Designing a nanobody against YmgB/AriR

The target was the biofilm development protein YmgB/AriR.

Target sequence: MQQNTIELDFQTYLQSTGDQYAQEKEVIGIIVKSLIAERGRVTNKAIIMSLIAELESATDIEQLDVLRNCLEIVVGHTPNEDD

Starting nanobody, numbered sequentially rather than by an antibody scheme: QVQLQESGGGLVQAGGSLRLSCAASGRTSGINLPGWFRQAPGKEREFVAAIIPSNNRTNYADSVKGRFTISRDNAKNTVYLQMNSLKPEDTAVYYCAALVRLYDGGYKVYWGQGTQVTVSS

Computed backbone of the complex, before any changes:
Amino acid sequence: MQQNTIELDFQTYLQSTGDQYAQEKEVIGIIVKSLIAERGRVTNKAIIMSLIAELESATDIEQLDVLRNCLEIVVGHTPNEDD
Amino acid sequence: QVQLQESGGGLVQAGGSLRLSCAASGRTSGINLPGWFRQAPGKEREFVAAIIPSNNRTNYADSVKGRFTISRDNAKNTVYLQMNSLKPEDTAVYYCAALVRLYDGGYKVYWGQGTQVTVSS
């Protein structure tokens, strides 16, 4: 139940964007796979913490902009009213 | 050269409320994605809440949904975290953070120094 709700929010949005955000989808996908491999599950807060860590370590301006956009997608398209 | 200063922490009994404030100073015209994080003793820092300034969309960690509310006051360049129905497991140092756009087109994360919140049973 909880797992399905989390997976529907920003992932549903990203599926609806077609070819937009190709780099962002790749970055988020890698983070999700890594979290599943490390912890056996994924949460929005864990994705957010991974994106913050990437932002703090990256130096390339284009990569930083992709990471910023990833963070805005995850924050902005995950509902705050799930039960 | 952005400085973030938290305030409003303290000791409170379970079921009580606190309101944290995060005031930004310095080069504040490019602040993106202000948010709140926390770190309990012996644990990793975790996300609590964030707000997107351009559309006011909010996001909360599952453990605080329905109890915490993030908001901001553009005129005061301040972000708030209203914490209701506090539990002992909310005890942590609370940090505000912001993603700041640099004028060369890059971004940098800035952190406040933290404010202690202690919830007694």

All structures and binding effects described here were predicted by a model, and none was measured.

The first mutant was R57K/T58K/L99I. In the binder's CDR2, R57 had hydrogen-bonded to the backbone of target G76, and T58 to target N80. In CDR3, L99 had rested on target L55 and R68. The predicted effect on binding was favorable, and all three substitutions were kept. Both hydrogen bonds disappeared, while I99 touched target L55 and L71. That more hydrophobic setting may have helped, though no substitution was tested alone.

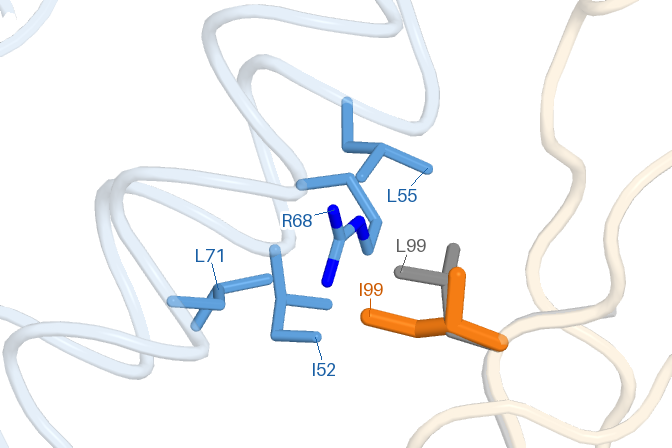
L99I near target I52, L55, R68 and L71, with the old side chain gray, the new one orange and target residues blue. Here and below, any dashes link polar atoms that lie close in one sampled model; the text follows the consensus of the predictions, so the two can differ.

Next came A50L/P53I/Y107V. Binder A50 had touched target V75, P53 had no steady partner, and Y107 had lain against target L64, D65 and R68, hydrogen-bonding to the last. Predicted affinity was higher, making this the best design so far. L50 stayed on target V75, I53 remained unengaged, and V107 met target L55, L64 and R68. Nonpolar packing may have outweighed the lost hydrogen bond.

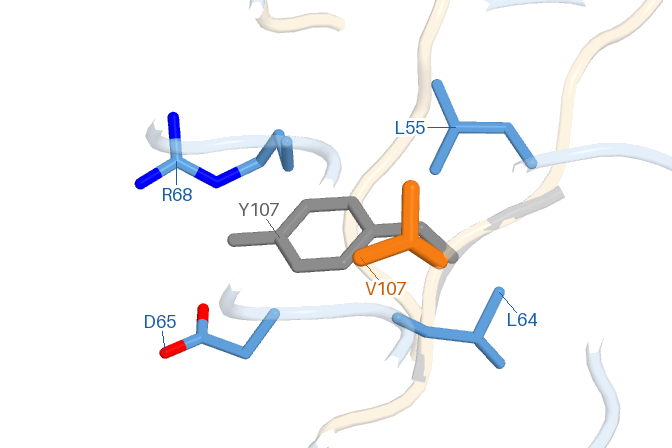
Y107V with target L55, L64, D65 and R68.

In L33R/K58R/N59Q, the old leucine had touched target L71 and V75, the lysine target N80 and D83, and the asparagine target V75. Against the best design so far, the computed outcome was a large loss. The binder could not be placed reliably, so its new contacts were unknown. Putting a charge against two hydrophobic residues was one plausible cause.

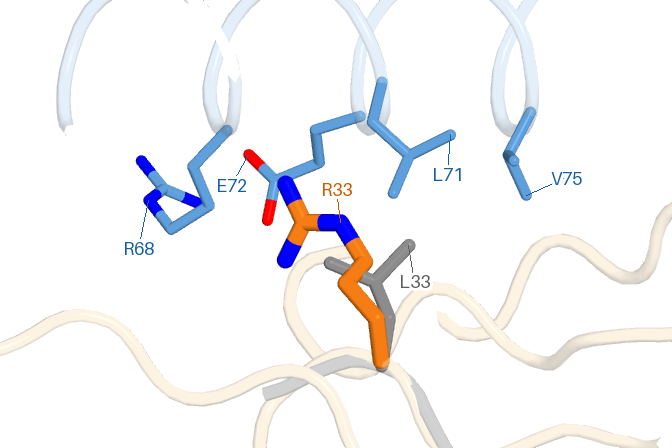
L33R laid onto the earlier design's pose, with target R68, L71, E72 and V75.

N32E/N59M replaced two hydrogen-bonding asparagines: N32 in CDR1 had engaged target R68 and E72, and N59 the backbone of target V75. The modelled complex was more stable, and both substitutions were carried forward. E32 formed a salt bridge with target R68, while M59 spread across target N44, I48, V74, V75 and T78. Charge pairing and the reach of a flexible, nonpolar side chain could each have contributed.

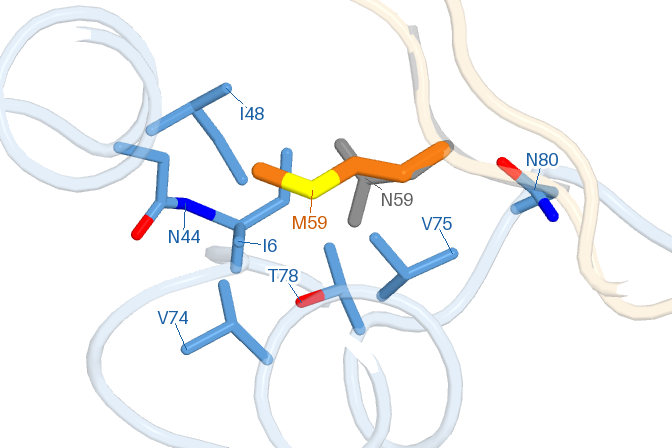
N59M among target I6, N44, I48, V74, V75, T78 and N80.

L50A/K57R/V109I altered a leucine on target I48 and V75, a lysine on target G76, and a valine on target L55 and E56. The prediction was strongly unfavorable. R57 regained its backbone hydrogen bond and I109 added target I52, but A50 and binder F37 both lost target I48. Shortening the leucine probably left a gap in the hydrophobic packing.

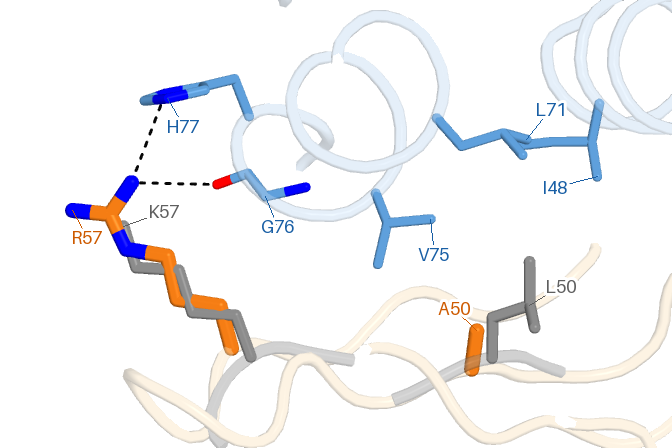
K57R and L50A beside target I48, L71, V75, G76 and H77.

Before K58T/M59N/I99L, K58 had made a backbone hydrogen bond with target N80, M59 had covered the patch around target I48 and V75, and I99 had touched target I52 and L71. With the starting residues restored, predicted affinity was lower. T58 only brushed the target, and L99 returned to target L55 and R68. N59 hydrogen-bonded to target V74, V75 and T78, which apparently did not make up for the lost packing.

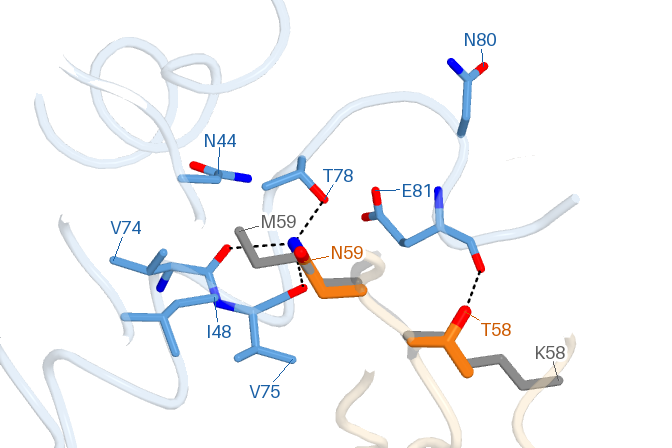
M59N and K58T with target N44, I48, V74, V75, T78, N80 and E81.

I52V/V107R changed binder I52, which had sat on target E72 and V75, and V107, on target L55, L64 and R68. The computed result was a loss relative to the best design so far. V52 kept the same partners. R107 gained a salt bridge with target D65 but left target L55 and lay close to target R68, where repulsion may have offset the attraction.

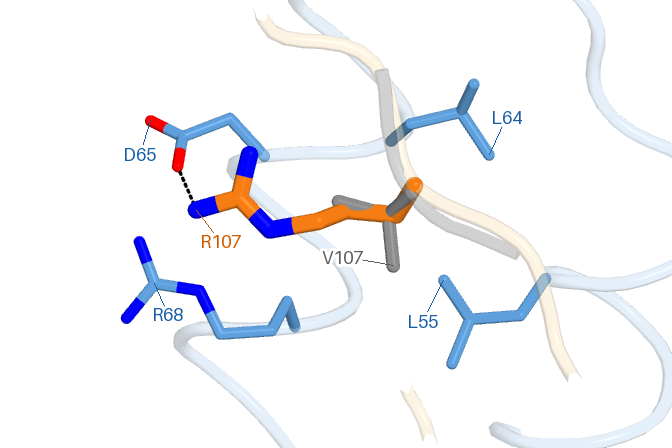
V107R near target L55, L64, D65 and R68.

R101Y/G106R/V109Y lay entirely in CDR3. R101 had formed a salt bridge with target D65 despite the nearby target R68, G106 had grazed target I61 and L64, and V109 had touched target L55 and E56. The complex was predicted to be far less stable. No dependable arrangement emerged, leaving both the removed salt bridge and the added bulk as suspects.

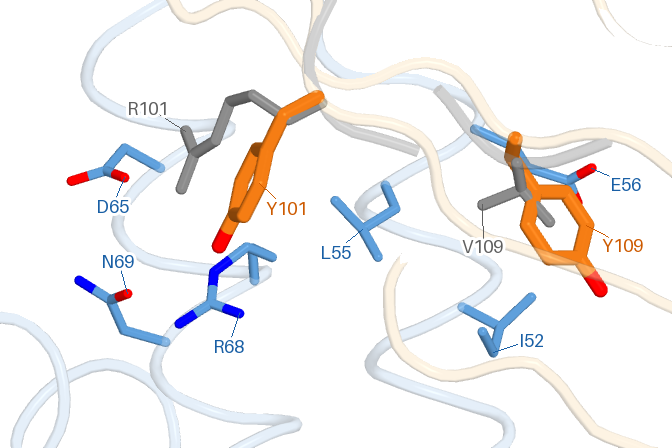
V109Y and R101Y laid onto the earlier design's pose, with target I52, L55, E56, D65, R68 and N69.

R101Q/V109Y again replaced the partners of target D65, L55 and E56, this time sparing binder G106. The predicted effect was strongly unfavorable, and the binder's position was uncertain. G106R was therefore not needed for a large loss, but the other two positions could not be separated.

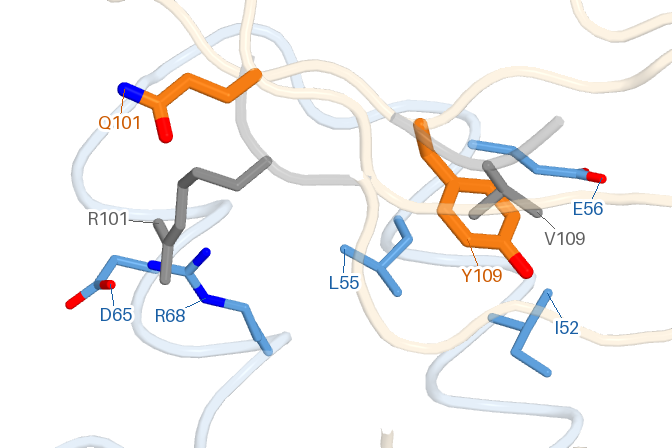
V109Y and R101Q with target I52, L55, E56, D65 and R68.

E32Q/R101V put neutral residues where the binder had formed salt bridges with target R68 and D65. Predicted affinity was much lower. There was no trustworthy structure to inspect, but with binder V109 unchanged, the result suggested that at least one charge pair mattered.

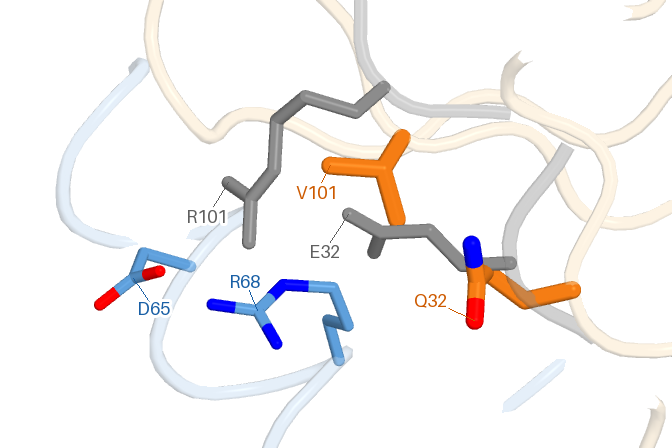
R101V and E32Q beside target D65 and R68.

E32W/D104H/G105E changed the glutamate paired with target R68 and two residues that had skimmed target I61. Compared with the best design so far, it was a large predicted loss. W32 lay on target R68, L71 and E72, while H104 and E105 made little or no contact. The binder shifted, and its framework E46 lost a salt bridge with target K45, perhaps the price of accommodating tryptophan.

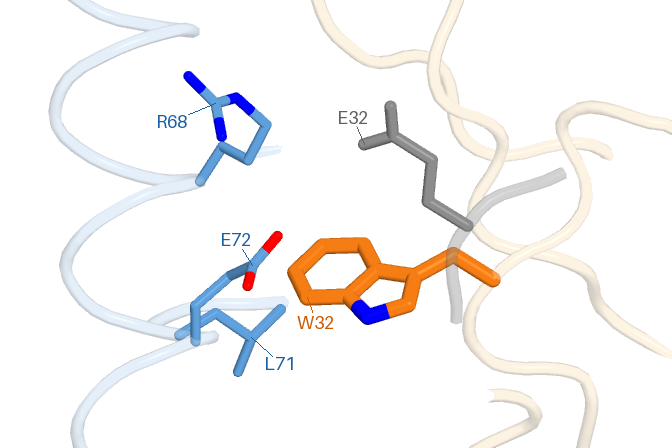
E32W with target R68, L71 and E72.

In L50I/V107W, the leucine had spanned target I48 and V75, and the valine target L55, L64 and R68. The modelled complex was far less stable. I50 kept only target V75. W107 hydrogen-bonded to target D65 but missed target L55, and binder R101 lost its salt bridge. Both replacements were hydrophobic, so shape probably mattered as well.

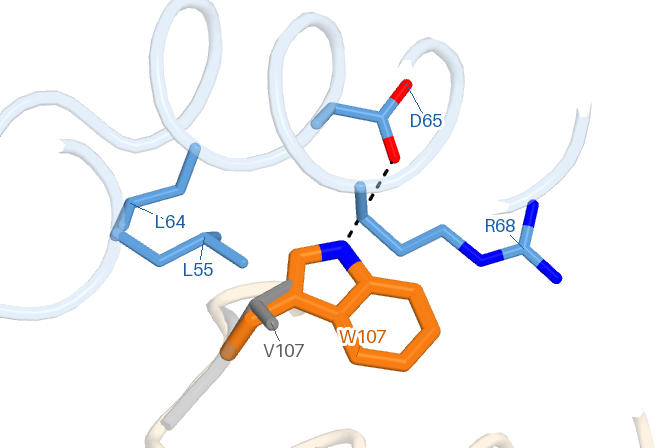
V107W among target L55, L64, D65 and R68.

L33Y/R101H exchanged the leucine on target L71 and V75 and the arginine paired with target D65. It was predicted to be highly unfavorable, with no reliable placement. Tyrosine may have been too large, and histidine, shorter and mostly neutral, would be a poor stand-in for arginine.

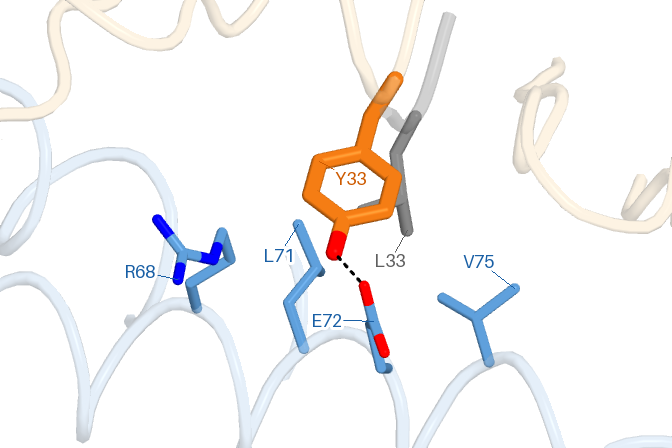
L33Y near target R68, L71, E72 and V75.

K58L/I99H replaced the lysine beside target N80 and the isoleucine on target I52 and L71. Computed affinity was much lower. The new contacts could not be established, though a polar ring would plausibly fit badly between those aliphatic target residues.

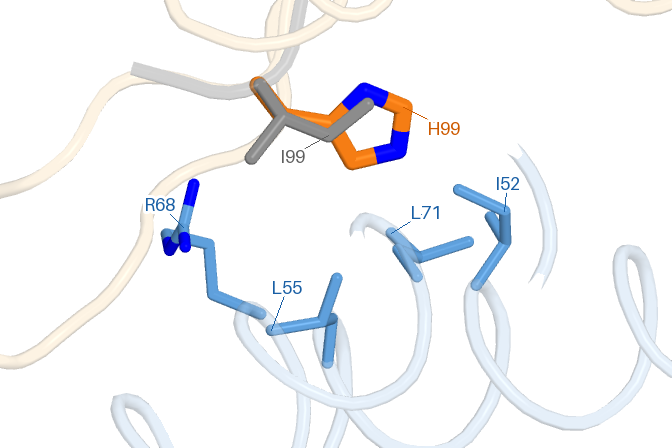
I99H laid onto the earlier design's pose, with target I52, L55, R68 and L71.

Before I52L/I99L/G105T, binder I52 had touched target E72 and V75, I99 had touched target I52 and L71, and G105 had grazed target I61. The predicted outcome was a large loss against the best design so far. L52 lost target V75, L99 again moved to target L55 and R68, and T105 remained peripheral. Leucine and isoleucine are isomers, so the position of the branch probably decided which surface each could reach.

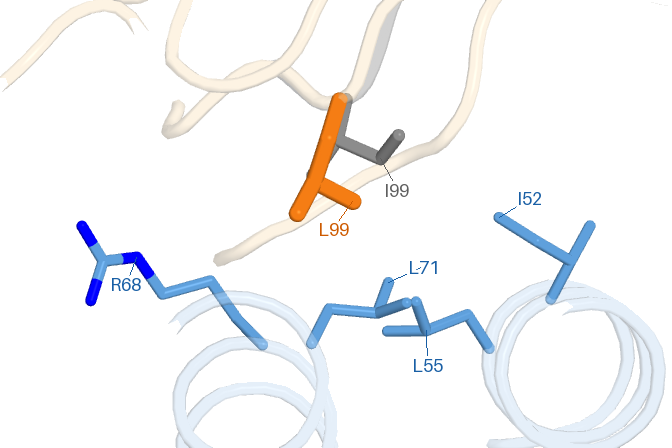
I99L with target I52, L55, R68 and L71.

L50I/R101W/D104E changed the leucine on target I48 and V75, the arginine paired with target D65, and an aspartate lightly touching target I61. The complex was predicted to be much less stable, and its geometry was unresolved. Every mutant replacing binder R101 had ended this way, which implicated the arginine, although it was never changed alone.

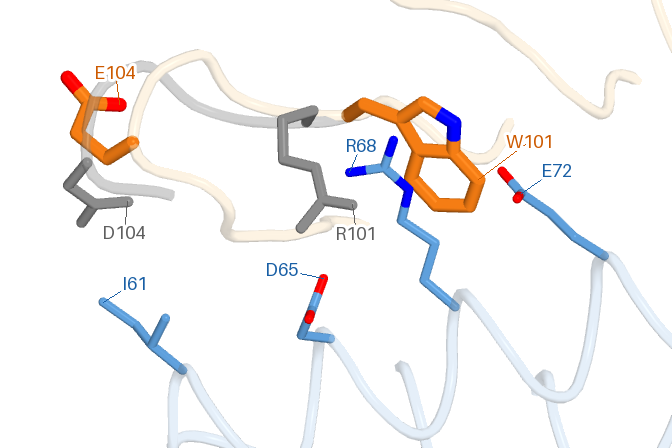
R101W and D104E beside target I61, D65, R68 and E72.

K58T/M59N/V107Y restored starting residues where K58 had met target N80, M59 the patch around target I48, and V107 target L55, L64 and R68. The predicted effect was unfavorable. T58 made only glancing contact, N59 held just target V75, and Y107 traded target L55 for D65. Reduced packing on target I48 and the loss of binder R101's salt bridge were likely contributors.

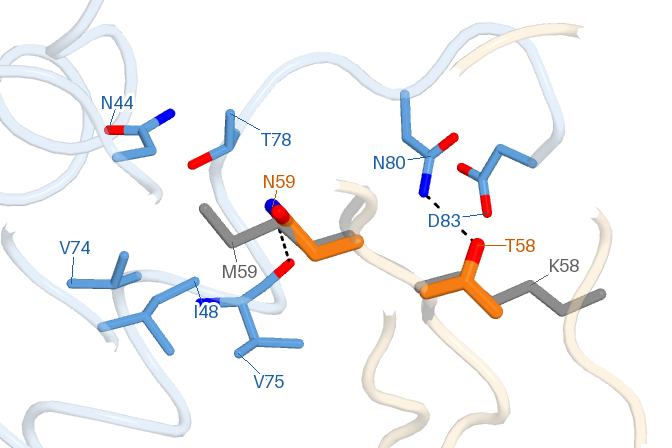
M59N and K58T with target N44, I48, V74, V75, T78, N80 and D83.

The best design overall was the fourth mutant, carrying N32E/A50L/P53I/R57K/T58K/N59M/L99I/Y107V. It was predicted to bind far better than the starting nanobody, and its interface was modelled with confidence.

Final sequence: QVQLQESGGGLVQAGGSLRLSCAASGRTSGIELPGWFRQAPGKEREFVALIIISNNKKMYADSVKGRFTISRDNAKNTVYLQMNSLKPEDTAVYYCAAIVRLYDGGVKVYWGQGTQVTVSS

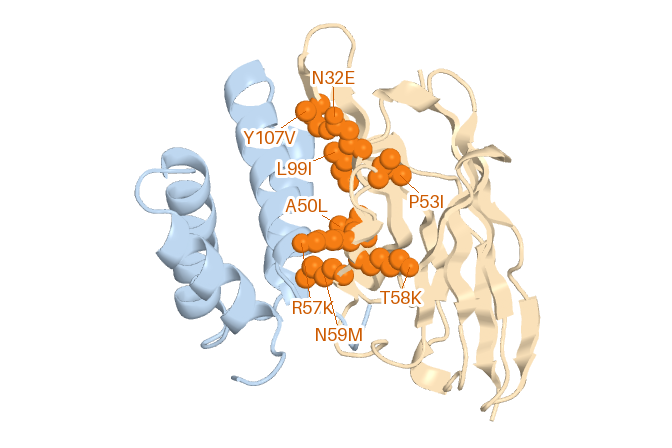
The final complex, with the target pale blue, the binder pale orange and side chains that differ from the start as orange spheres.

The predictions favored a binder that covered the target's helices with well-fitted nonpolar side chains. Binder L33, L50, I52 and M59 gathered around target V75, with L50 and M59 also reaching target I48. I99 met target I52 and L71, while V107 and V109 shared target L55. The framework supplied F37 and F47 on target I48 and M49, and W111 on target I52 and E56, though these were never varied. Alongside this packing, the favored design paired binder E32, E46 and R101 with target R68, K45 and D65, respectively.

Because substitutions always came in groups, the preference at any one position remained an inference. On the binder, the predictions favored leucine over alanine or isoleucine at 50, isoleucine over leucine at 52 and 99, and methionine over asparagine at 59. They argued against replacing E32 or R101, placing large or charged side chains at 33 and 107, enlarging V109, or giving up hydrophobic packing for an extra hydrogen bond.